The target is a rubrerythrin diiron-binding domain-containing protein from an Elusimicrobiota bacterium.

Target sequence: MPPTTGAPLTCRISDRYPHMDPKQLIQQLVNEESGDVSLYAREAELFARKIVDGRRIAETFSRFSAEEASHLKVLSAIAGGDVSIKRREIGVGSSLTLALKVHEERESDSIRLYNDLSASLEDQAHKIMLKGVIDQEKSHLETIRKYLKAIRASKREE

Starting minibinder: MTKKERRKKIKVIEAGFDFAEYLMTLALSMKDVDNGIKTFKIGIKMTKDLSKLIANGEVSDEE

Predicted starting complex, target first:
Amino acid sequence: MPPTTGAPLTCRISDRYPHMDPKQLIQQLVNEESGDVSLYAREAELFARKIVDGRRIAETFSRFSAEEASHLKVLSAIAGGDVSIKRREIGVGSSLTLALKVHEERESDSIRLYNDLSASLEDQAHKIMLKGVIDQEKSHLETIRKYLKAIRASKREE
Amino acid sequence: MTKKERRKKIKVIEAGFDFAEYLMTLALSMKDVDNGIKTFKIGIKMTKDLSKLIANGEVSDEE
Repeated sequence: MPPTTGAPLTCRISDRYPHMDPKQLIQQLVNEESGDVSLYAREAELFARKIVDGRRIAETFSRFSAEEASHLKVLSAIAGGDVSIKRREIGVGSSLTLALKVHEERESDSIRLYNDLSASLEDQAHKIMLKGVIDQEKSHLETIRKYLKAIRASKREE
Repeated sequence: MTKKERRKKIKVIEAGFDFAEYLMTLALSMKDVDNGIKTFKIGIKMTKDLSKLIANGEVSDEE
């Protein structure tokens, strides 16, 4: 099958690259943050009682849940008011290692989406707030990776 | 800029200061000193940057 050809005469690469509507980006981030608020809180409760010496991880996850909730307030402010929170049920597993791997991916994805949102906005106050959110998400990611590294080292000792 | 648009910008600035305050308060409660310092610096930088927007008239009460 030959490729369909038509020379774009005036199309710039930036004009051809699709980008998400800022409103769609905000709504997606609201849904992900709302999911993380619930997921971190439920995992904190589970790991506090199911993991040997799990109180420290539970305290960390509980703090992360509160921080994700603060990101919802930032997103609402950028959206100019109420945002629609669609509940997303994210399964809670009993494996700490799996939970950490899921969160590593989710935090990495959130950082990318927040960068895309910041790049799509013109308001400098919005960009300043999103920079703070991104830096906090990077701190979450670093902490999660530290836990994963410690778990791998512990398993080798066995 | 309309009065409604100005009020919305002011609310965004206020939310920014609220978030910066939250970060600095959180940092003071953290046992991990290095992460606490980093978190506090995020809050301080946000406060400085938001204050510059106000001082430069980019979000002004006047008009």

All structures and binding effects here are model predictions, so experiments might show something different.

## Variant 1

Q: The binder's Leu23, in helix 1, rests on target Gln136, and its Asp49, in helix 2, on target Ile128. Does Leu23Ile with Asp49Val gain or lose predicted affinity?

A: It loses a great deal, with no reliable bound structure. Both new side chains branch near the backbone, which may suit these helices poorly, but either could be responsible.

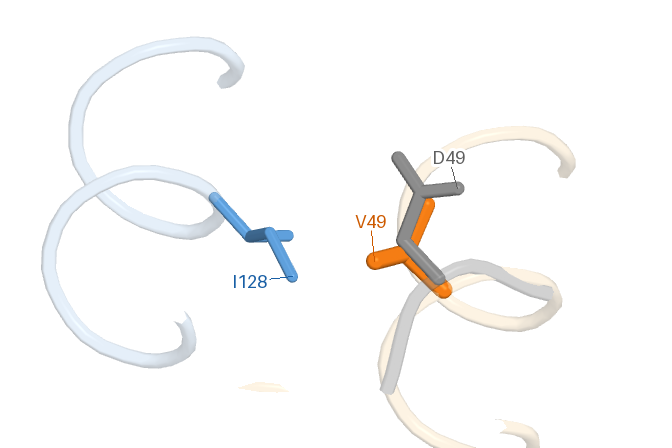
Asp49Val beside target Ile128, with the old side chain gray, the new one orange and target residues blue. Only one of the repeated predictions is pictured each time, with dashes for its possible hydrogen bonds; the text follows the consensus of the predictions, so the two can differ.

## Variant 2

Q: Binder Ile13 grazes target Ala125, while Leu53 in helix 2 lies against target Gln124, Ala125 and Ile128. What consequence do Ile13Thr and Leu53Phe have?

A: Predicted binding becomes much weaker. Thr13 still grazes Ala125, but Phe53 misses Ile128, and binder Met46 loses target Met129. The rigid ring may fit poorly, though its effect is not isolated.

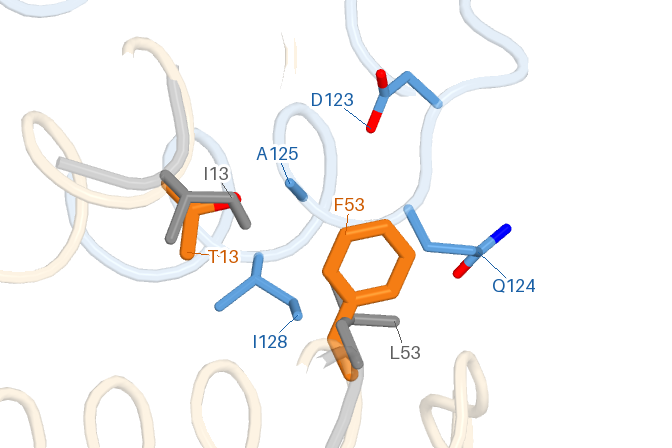
Leu53Phe and Ile13Thr near target Asp123, Gln124, Ala125 and Ile128.

## Variant 3

Q: Binder Ala15 lightly touches target Ala77 and Met129, and Leu53 covers target Gln124, Ala125 and Ile128. How do Ala15Tyr and Leu53Arg look?

A: Very poor: predicted binding deteriorates sharply, and the pose is uncertain. Tyrosine may crowd the interface, or arginine's charge may suit the largely nonpolar patch badly.

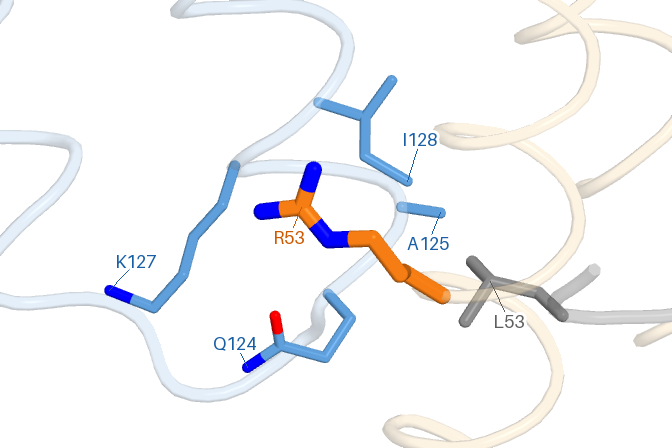
Leu53Arg, overlaid on the earlier design's pose, near target Gln124, Ala125, Lys127 and Ile128.

## Variant 4

Q: Binder Met46, in helix 2, contacts target Ile128, Met129 and Gly132. How does predicted affinity change with Met46Ile?

A: It rises, and this becomes the running best. Ile46 keeps Ile128 and Gly132 but gives up Met129. A compact, less flexible hydrophobic side chain may settle more easily against the target helix.

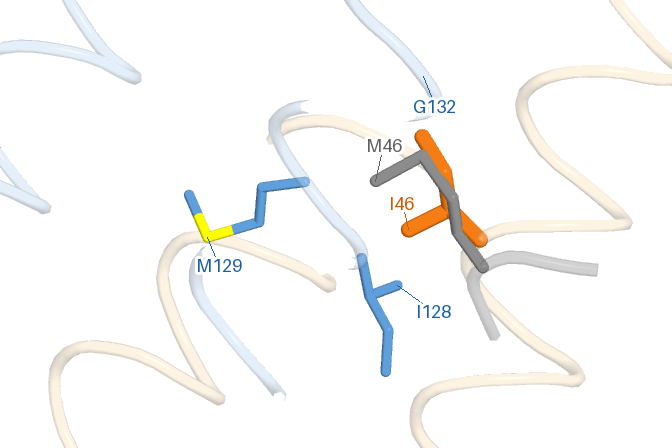
Met46Ile beside target Ile128, Met129 and Gly132.

## Variant 5

Q: Binder Ile42, in helix 2, sits against target Gly132, Asp135 and Gln136. Does Ile42Ser gain or lose predicted affinity relative to the running best?

A: Neither, and the edit is not kept. Ser42 only brushes Gly132, which binder Ile46 no longer packs against. Isoleucine's bulk here appears dispensable.

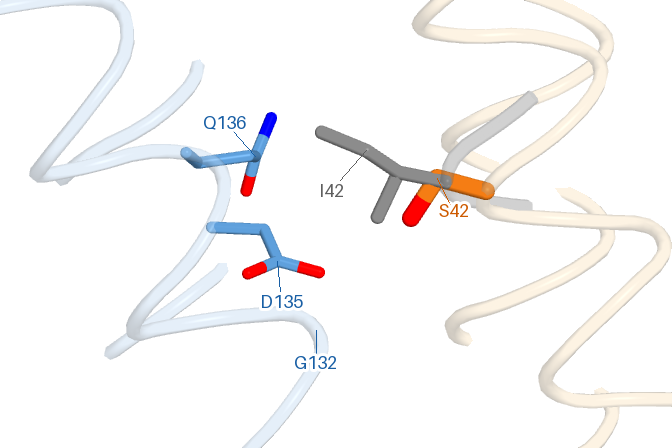
Ile42Ser beside target Gly132, Asp135 and Gln136.

## Variant 6

Q: Binder Ile13 skims target Ala125, and Leu53 meets target Gln124, Ala125 and Ile128. What do Ile13Ala and Leu53Arg do to binding?

A: It is predicted to become far weaker, with no dependable pose. Arg53 has now fared badly with different partners, casting suspicion on it, although shrinking Ile13 may also matter.

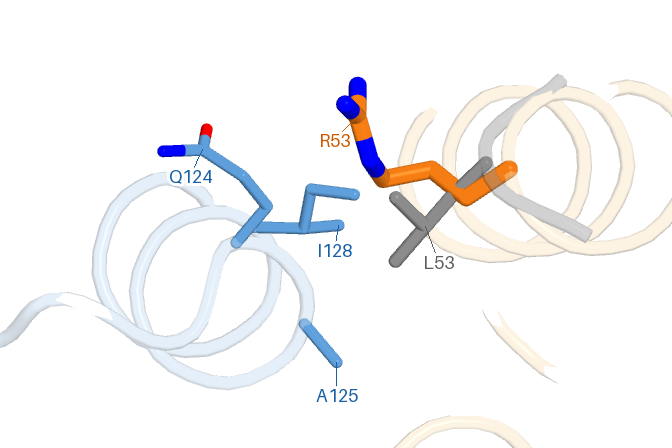
Leu53Arg beside target Gln124, Ala125 and Ile128.

## Variant 7

Q: In binder helix 2, Asn35 grazes target Arg63, Ser139 and Thr143, and Asp49 leans on target Ile128. How do Asn35Gln and Asp49Ile look?

A: Poor, with predicted binding much worse. Gln35 brushes target Ser139 and Glu142, and Ile49 adds target Gln124. Binder Tyr22 and Lys45 gain contacts, but Met30 leaves target Arg63, Ile42 leaves target Gly132, and Lys38 loses its salt bridge to target Glu142. The binder may shift, trading away more useful interactions.

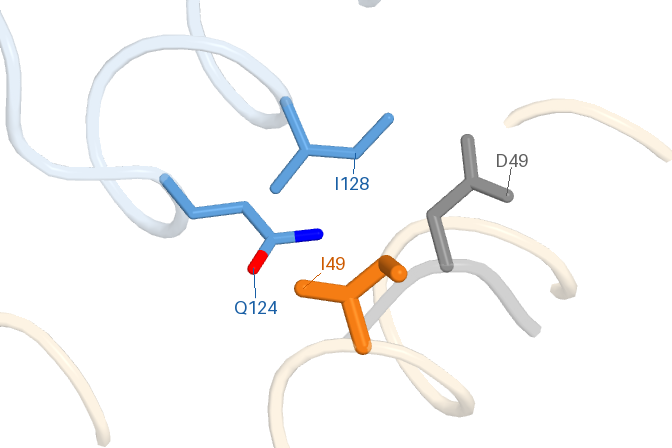
Asp49Ile beside target Gln124 and Ile128.

## Variant 8

Q: Binder Leu23 touches target Gln136, and Leu53 touches target Gln124, Ala125 and Ile128. Describe the change in predicted affinity from Leu23Met with Leu53Arg.

A: It falls steeply, and the binder cannot be placed reliably. Arginine on this nonpolar patch is again the suspect, so little can be said about Met23.

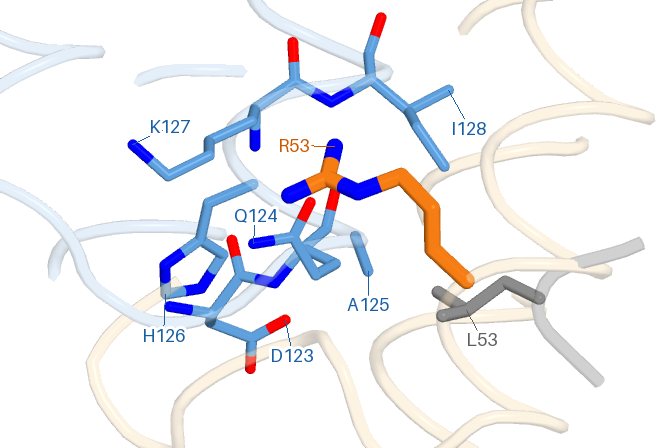
Leu53Arg, overlaid on the earlier design's pose, along target Asp123 to Ile128.

## Variant 9

Q: Binder Phe19, in helix 1, nestles against target His71, Val74 and Val133, and Ile42 against target Gly132, Asp135 and Gln136. Does Phe19Leu with Ile42Leu gain or lose predicted affinity?

A: It loses heavily, leaving no trustworthy pose. Since position 42 tolerates serine, the missing ring, which spans two target helices, is the likelier cause, though this is unproven.

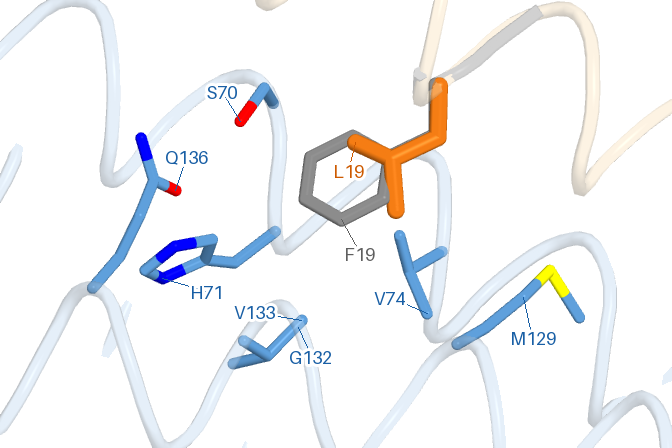
Phe19Leu near target His71, Val74, Val133 and Gln136.

## Variant 10

Q: Binder Gly16 just reaches target Met129, and Phe19 contacts target His71, Val74 and Val133. What consequence do Gly16Met and Phe19Thr have?

A: Modelled binding becomes much weaker, and the pose is unresolved. Threonine probably leaves the ring's space unfilled, while methionine may not fit where glycine sits.

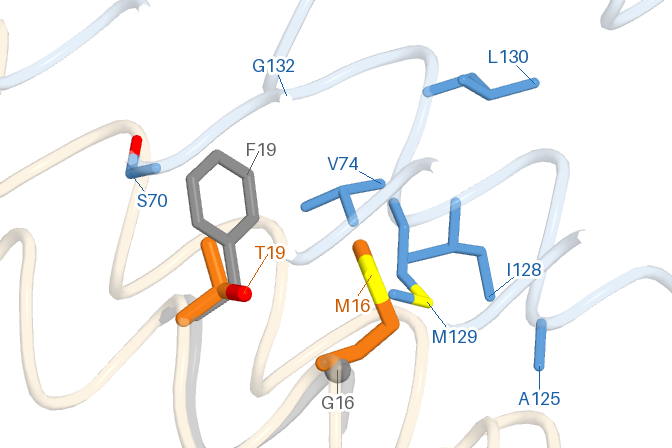
Phe19Thr and Gly16Met, overlaid on the earlier design's pose, near target Ser70, Val74, Met129 and Gly132.

## Variant 11

Q: In binder helix 1, Leu23 rests on target Gln136 and Leu26 on target Glu67. How do Leu23Phe and Leu26Val look?

A: Poor: predicted binding deteriorates greatly. Phe23 keeps Gln136 and adds target Gly132, while Val26 only skims target Arg63 and Glu67. Valine may be too short, or the ring too bulky.

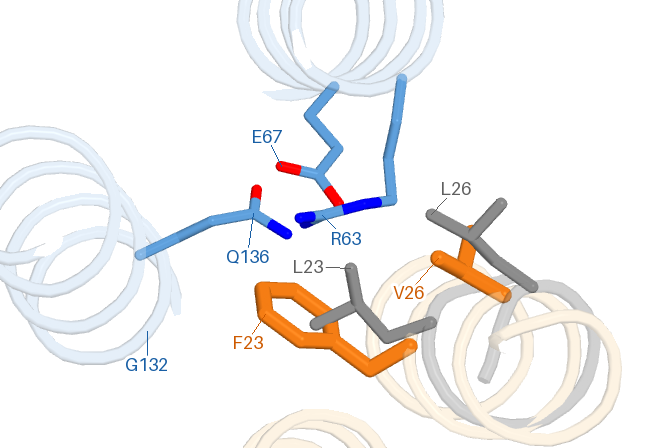
Leu23Phe and Leu26Val near target Arg63, Glu67, Gly132 and Gln136.

## Variant 12

Q: Binder Ile42 lies against target Gly132, Asp135 and Gln136. How does predicted affinity respond to Ile42Lys?

A: It falls a long way. Lys42 contacts only Asp135, without a salt bridge, and binder Lys38 loses its bridge to target Glu142. As serine is tolerated, lysine's length or charge probably matters more than the lost packing.

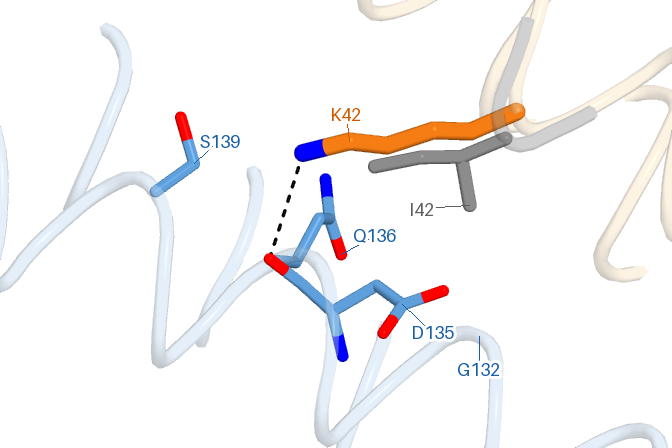
Ile42Lys beside target Gly132, Asp135, Gln136 and Ser139.

## Variant 13

Q: Binder Phe19 contacts target His71, Val74 and Val133, and Asn35 grazes target Arg63, Ser139 and Thr143. Does Phe19Tyr with Asn35Glu gain or lose predicted affinity?

A: It gains, and both edits join the running best. Tyr19 packs against target Val74, Gly132 and Val133 and hydrogen-bonds to target Gln136, while Glu35 hydrogen-bonds to Ser139. Tyrosine keeps the ring and adds a polar anchor, but either edit could account for the gain.

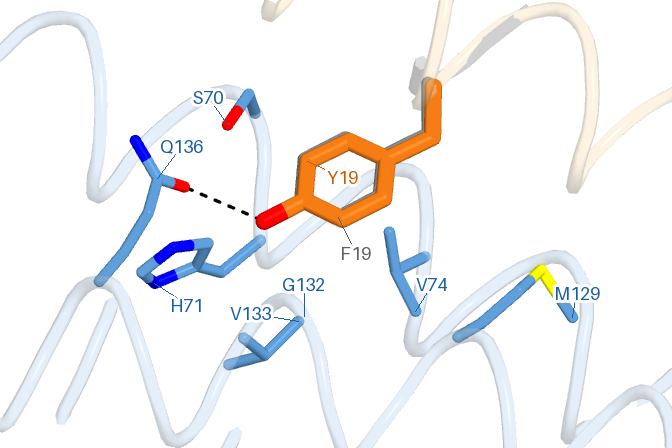
Phe19Tyr near target His71, Val74, Gly132, Val133 and Gln136.

## Variant 14

Q: Binder Leu50, in helix 2, covers target Ala125 and Ile128. What consequence does Leu50Arg have?

A: Predicted binding becomes far weaker, with no convincing pose. These nonpolar target side chains probably offer nothing to compensate for burying a charge.

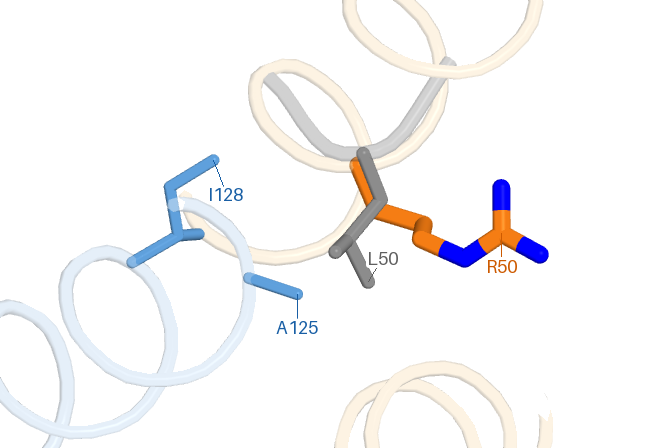
Leu50Arg beside target Ala125 and Ile128.

## Variant 15

Q: Binder Glu35 hydrogen-bonds to target Ser139. How does Glu35Arg look?

A: Unremarkable: predicted binding is about unchanged, so Glu35 stays. Arg35 instead touches target Phe64 and forms a salt bridge with target Glu67, while binder Ser29 gains hydrogen bonds to target Arg63. Either charge seems able to find a partner here.

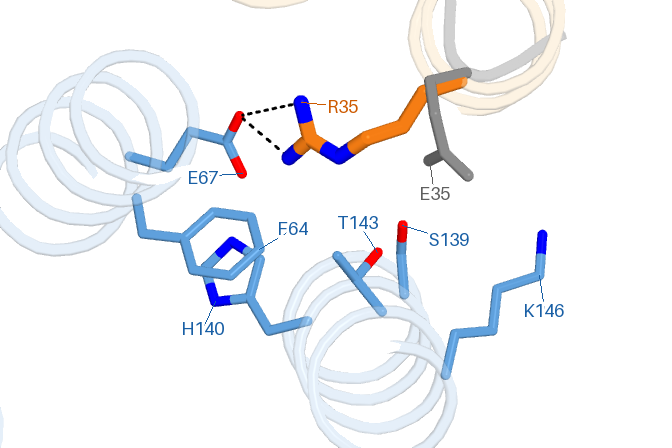
Glu35Arg near target Phe64, Glu67 and Ser139.

## Variant 16

Q: Binder Leu50 sits on target Ala125 and Ile128. Describe the change in predicted affinity from Leu50Met.

A: It holds roughly steady, and Leu50 stays. Met50 covers the same residues. Set beside the arginine result, this suggests that nonpolar character matters more than exact shape.

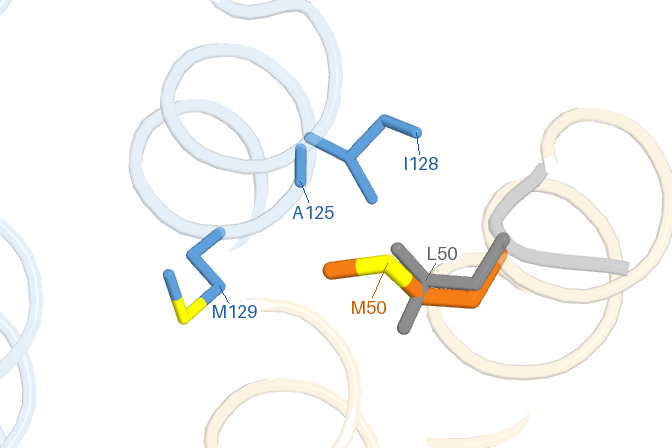
Leu50Met beside target Ala125, Ile128 and Met129.

## Variant 17

Q: Binder Tyr19 contacts target Val74, Gly132 and Val133 and hydrogen-bonds to target Gln136, while Asp49 touches target Ile128. Does Tyr19Met with Asp49Ile gain or lose predicted affinity?

A: It loses substantially, with no reliable pose. Methionine lacks both ring and hydroxyl, but Ile49 also appears in an earlier weak variant, so the cause is ambiguous.

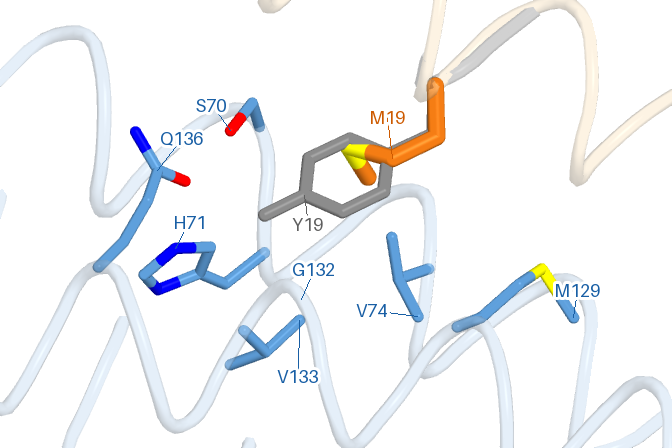
Tyr19Met, overlaid on the earlier design's pose, near target Val74, Gly132, Val133 and Gln136.

## Variant 18

Q: Binder Leu26 rests on target Glu67, while binder Val59, in a loop, makes no lasting target contact. What consequence do Leu26Gln and Val59Leu have?

A: Predicted binding becomes stronger, and both edits enter the running best. Gln26 lies against target Arg63 and Glu67 and hydrogen-bonds to Glu67. Binder Tyr19 gains packing against target Ser70 and a hydrogen bond to target His71, though binder Glu58 nears the like-charged target Asp123. Leu59 still makes no steady contact. Glutamine plausibly suits this charged patch, but it is not tested alone.

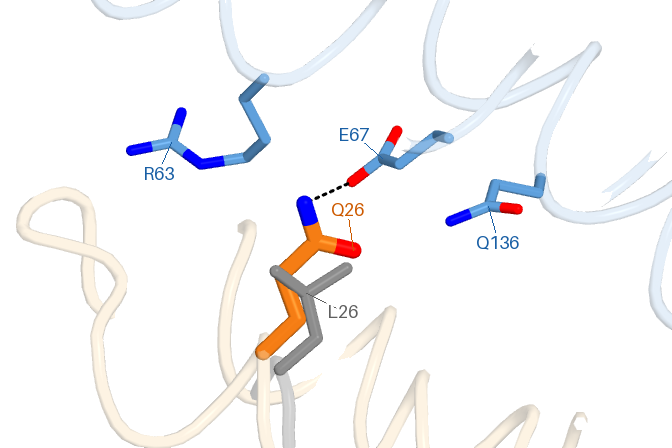
Leu26Gln near target Arg63, Glu67 and Gln136.

## Variant 19

Q: Binder Glu35 hydrogen-bonds to target Ser139 near the like-charged target Glu142, and Asp49 touches target Ile128. How do Glu35Leu and Asp49Pro look?

A: Poor, with a large decline in predicted binding. Leu35 only grazes target Arg63 and Ser139, Pro49 retains Ile128, and binder Glu58 is no longer near target Asp123. Proline may distort helix 2, and the lost hydrogen bond could add to the cost.

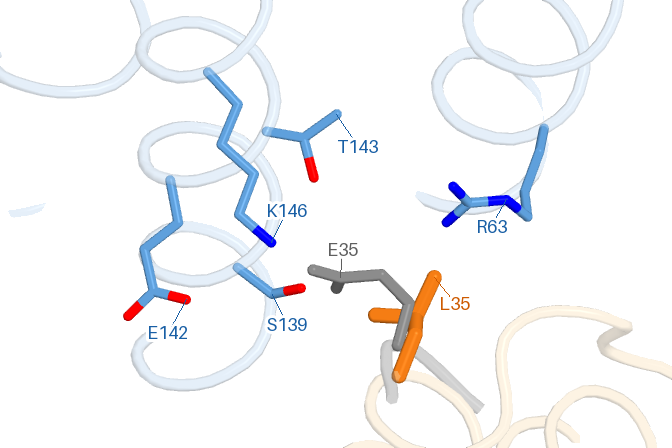
Glu35Leu near target Arg63, Ser139, Glu142 and Thr143.

## What the predictions favor

Variant 18 is the overall best, predicted to bind far better than the start and with a confidently modelled interface. It carries Phe19Tyr, Leu26Gln, Asn35Glu, Met46Ile and Val59Leu.

Final sequence: MTKKERRKKIKVIEAGFDYAEYLMTQALSMKDVDEGIKTFKIGIKITKDLSKLIANGELSDEE

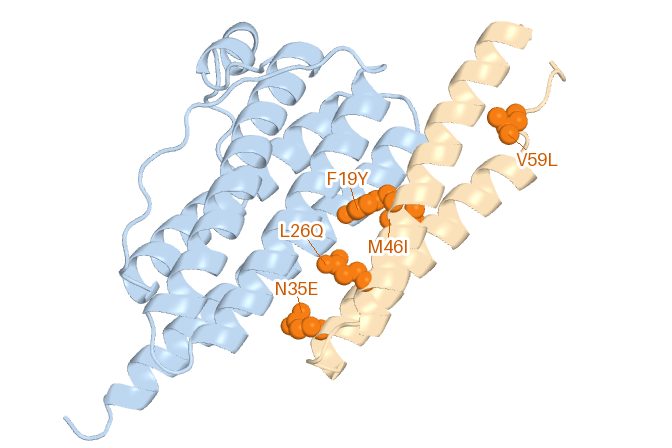
The final complex, with the target pale blue, the binder pale orange and side chains that differ from the start as orange spheres.

The predictions favor an aromatic ring at binder position 19, between target Val74 and Val133, with tyrosine adding hydrogen bonds to target His71 and Gln136. Along the target stretch from Ala125 to Gly132, they favor nonpolar binder residues: isoleucine at 46, leucine or methionine at 50, and leucine at 53.

Polar side chains appear to suit the surroundings, with binder Gln26 facing target Arg63 and Glu67, and glutamate or arginine at binder position 35. The best design also has salt bridges from binder Lys31 to target Glu59 and from binder Lys38 to target Glu142. Binder position 42 accepts isoleucine or serine.

The clearest things to avoid in the binder are arginine at 50 and lysine at 42, each predicted to be very costly alone. Removing the ring at 19 or replacing Leu23, Asp49 or Leu53 also looks risky, although those edits are only seen paired with others.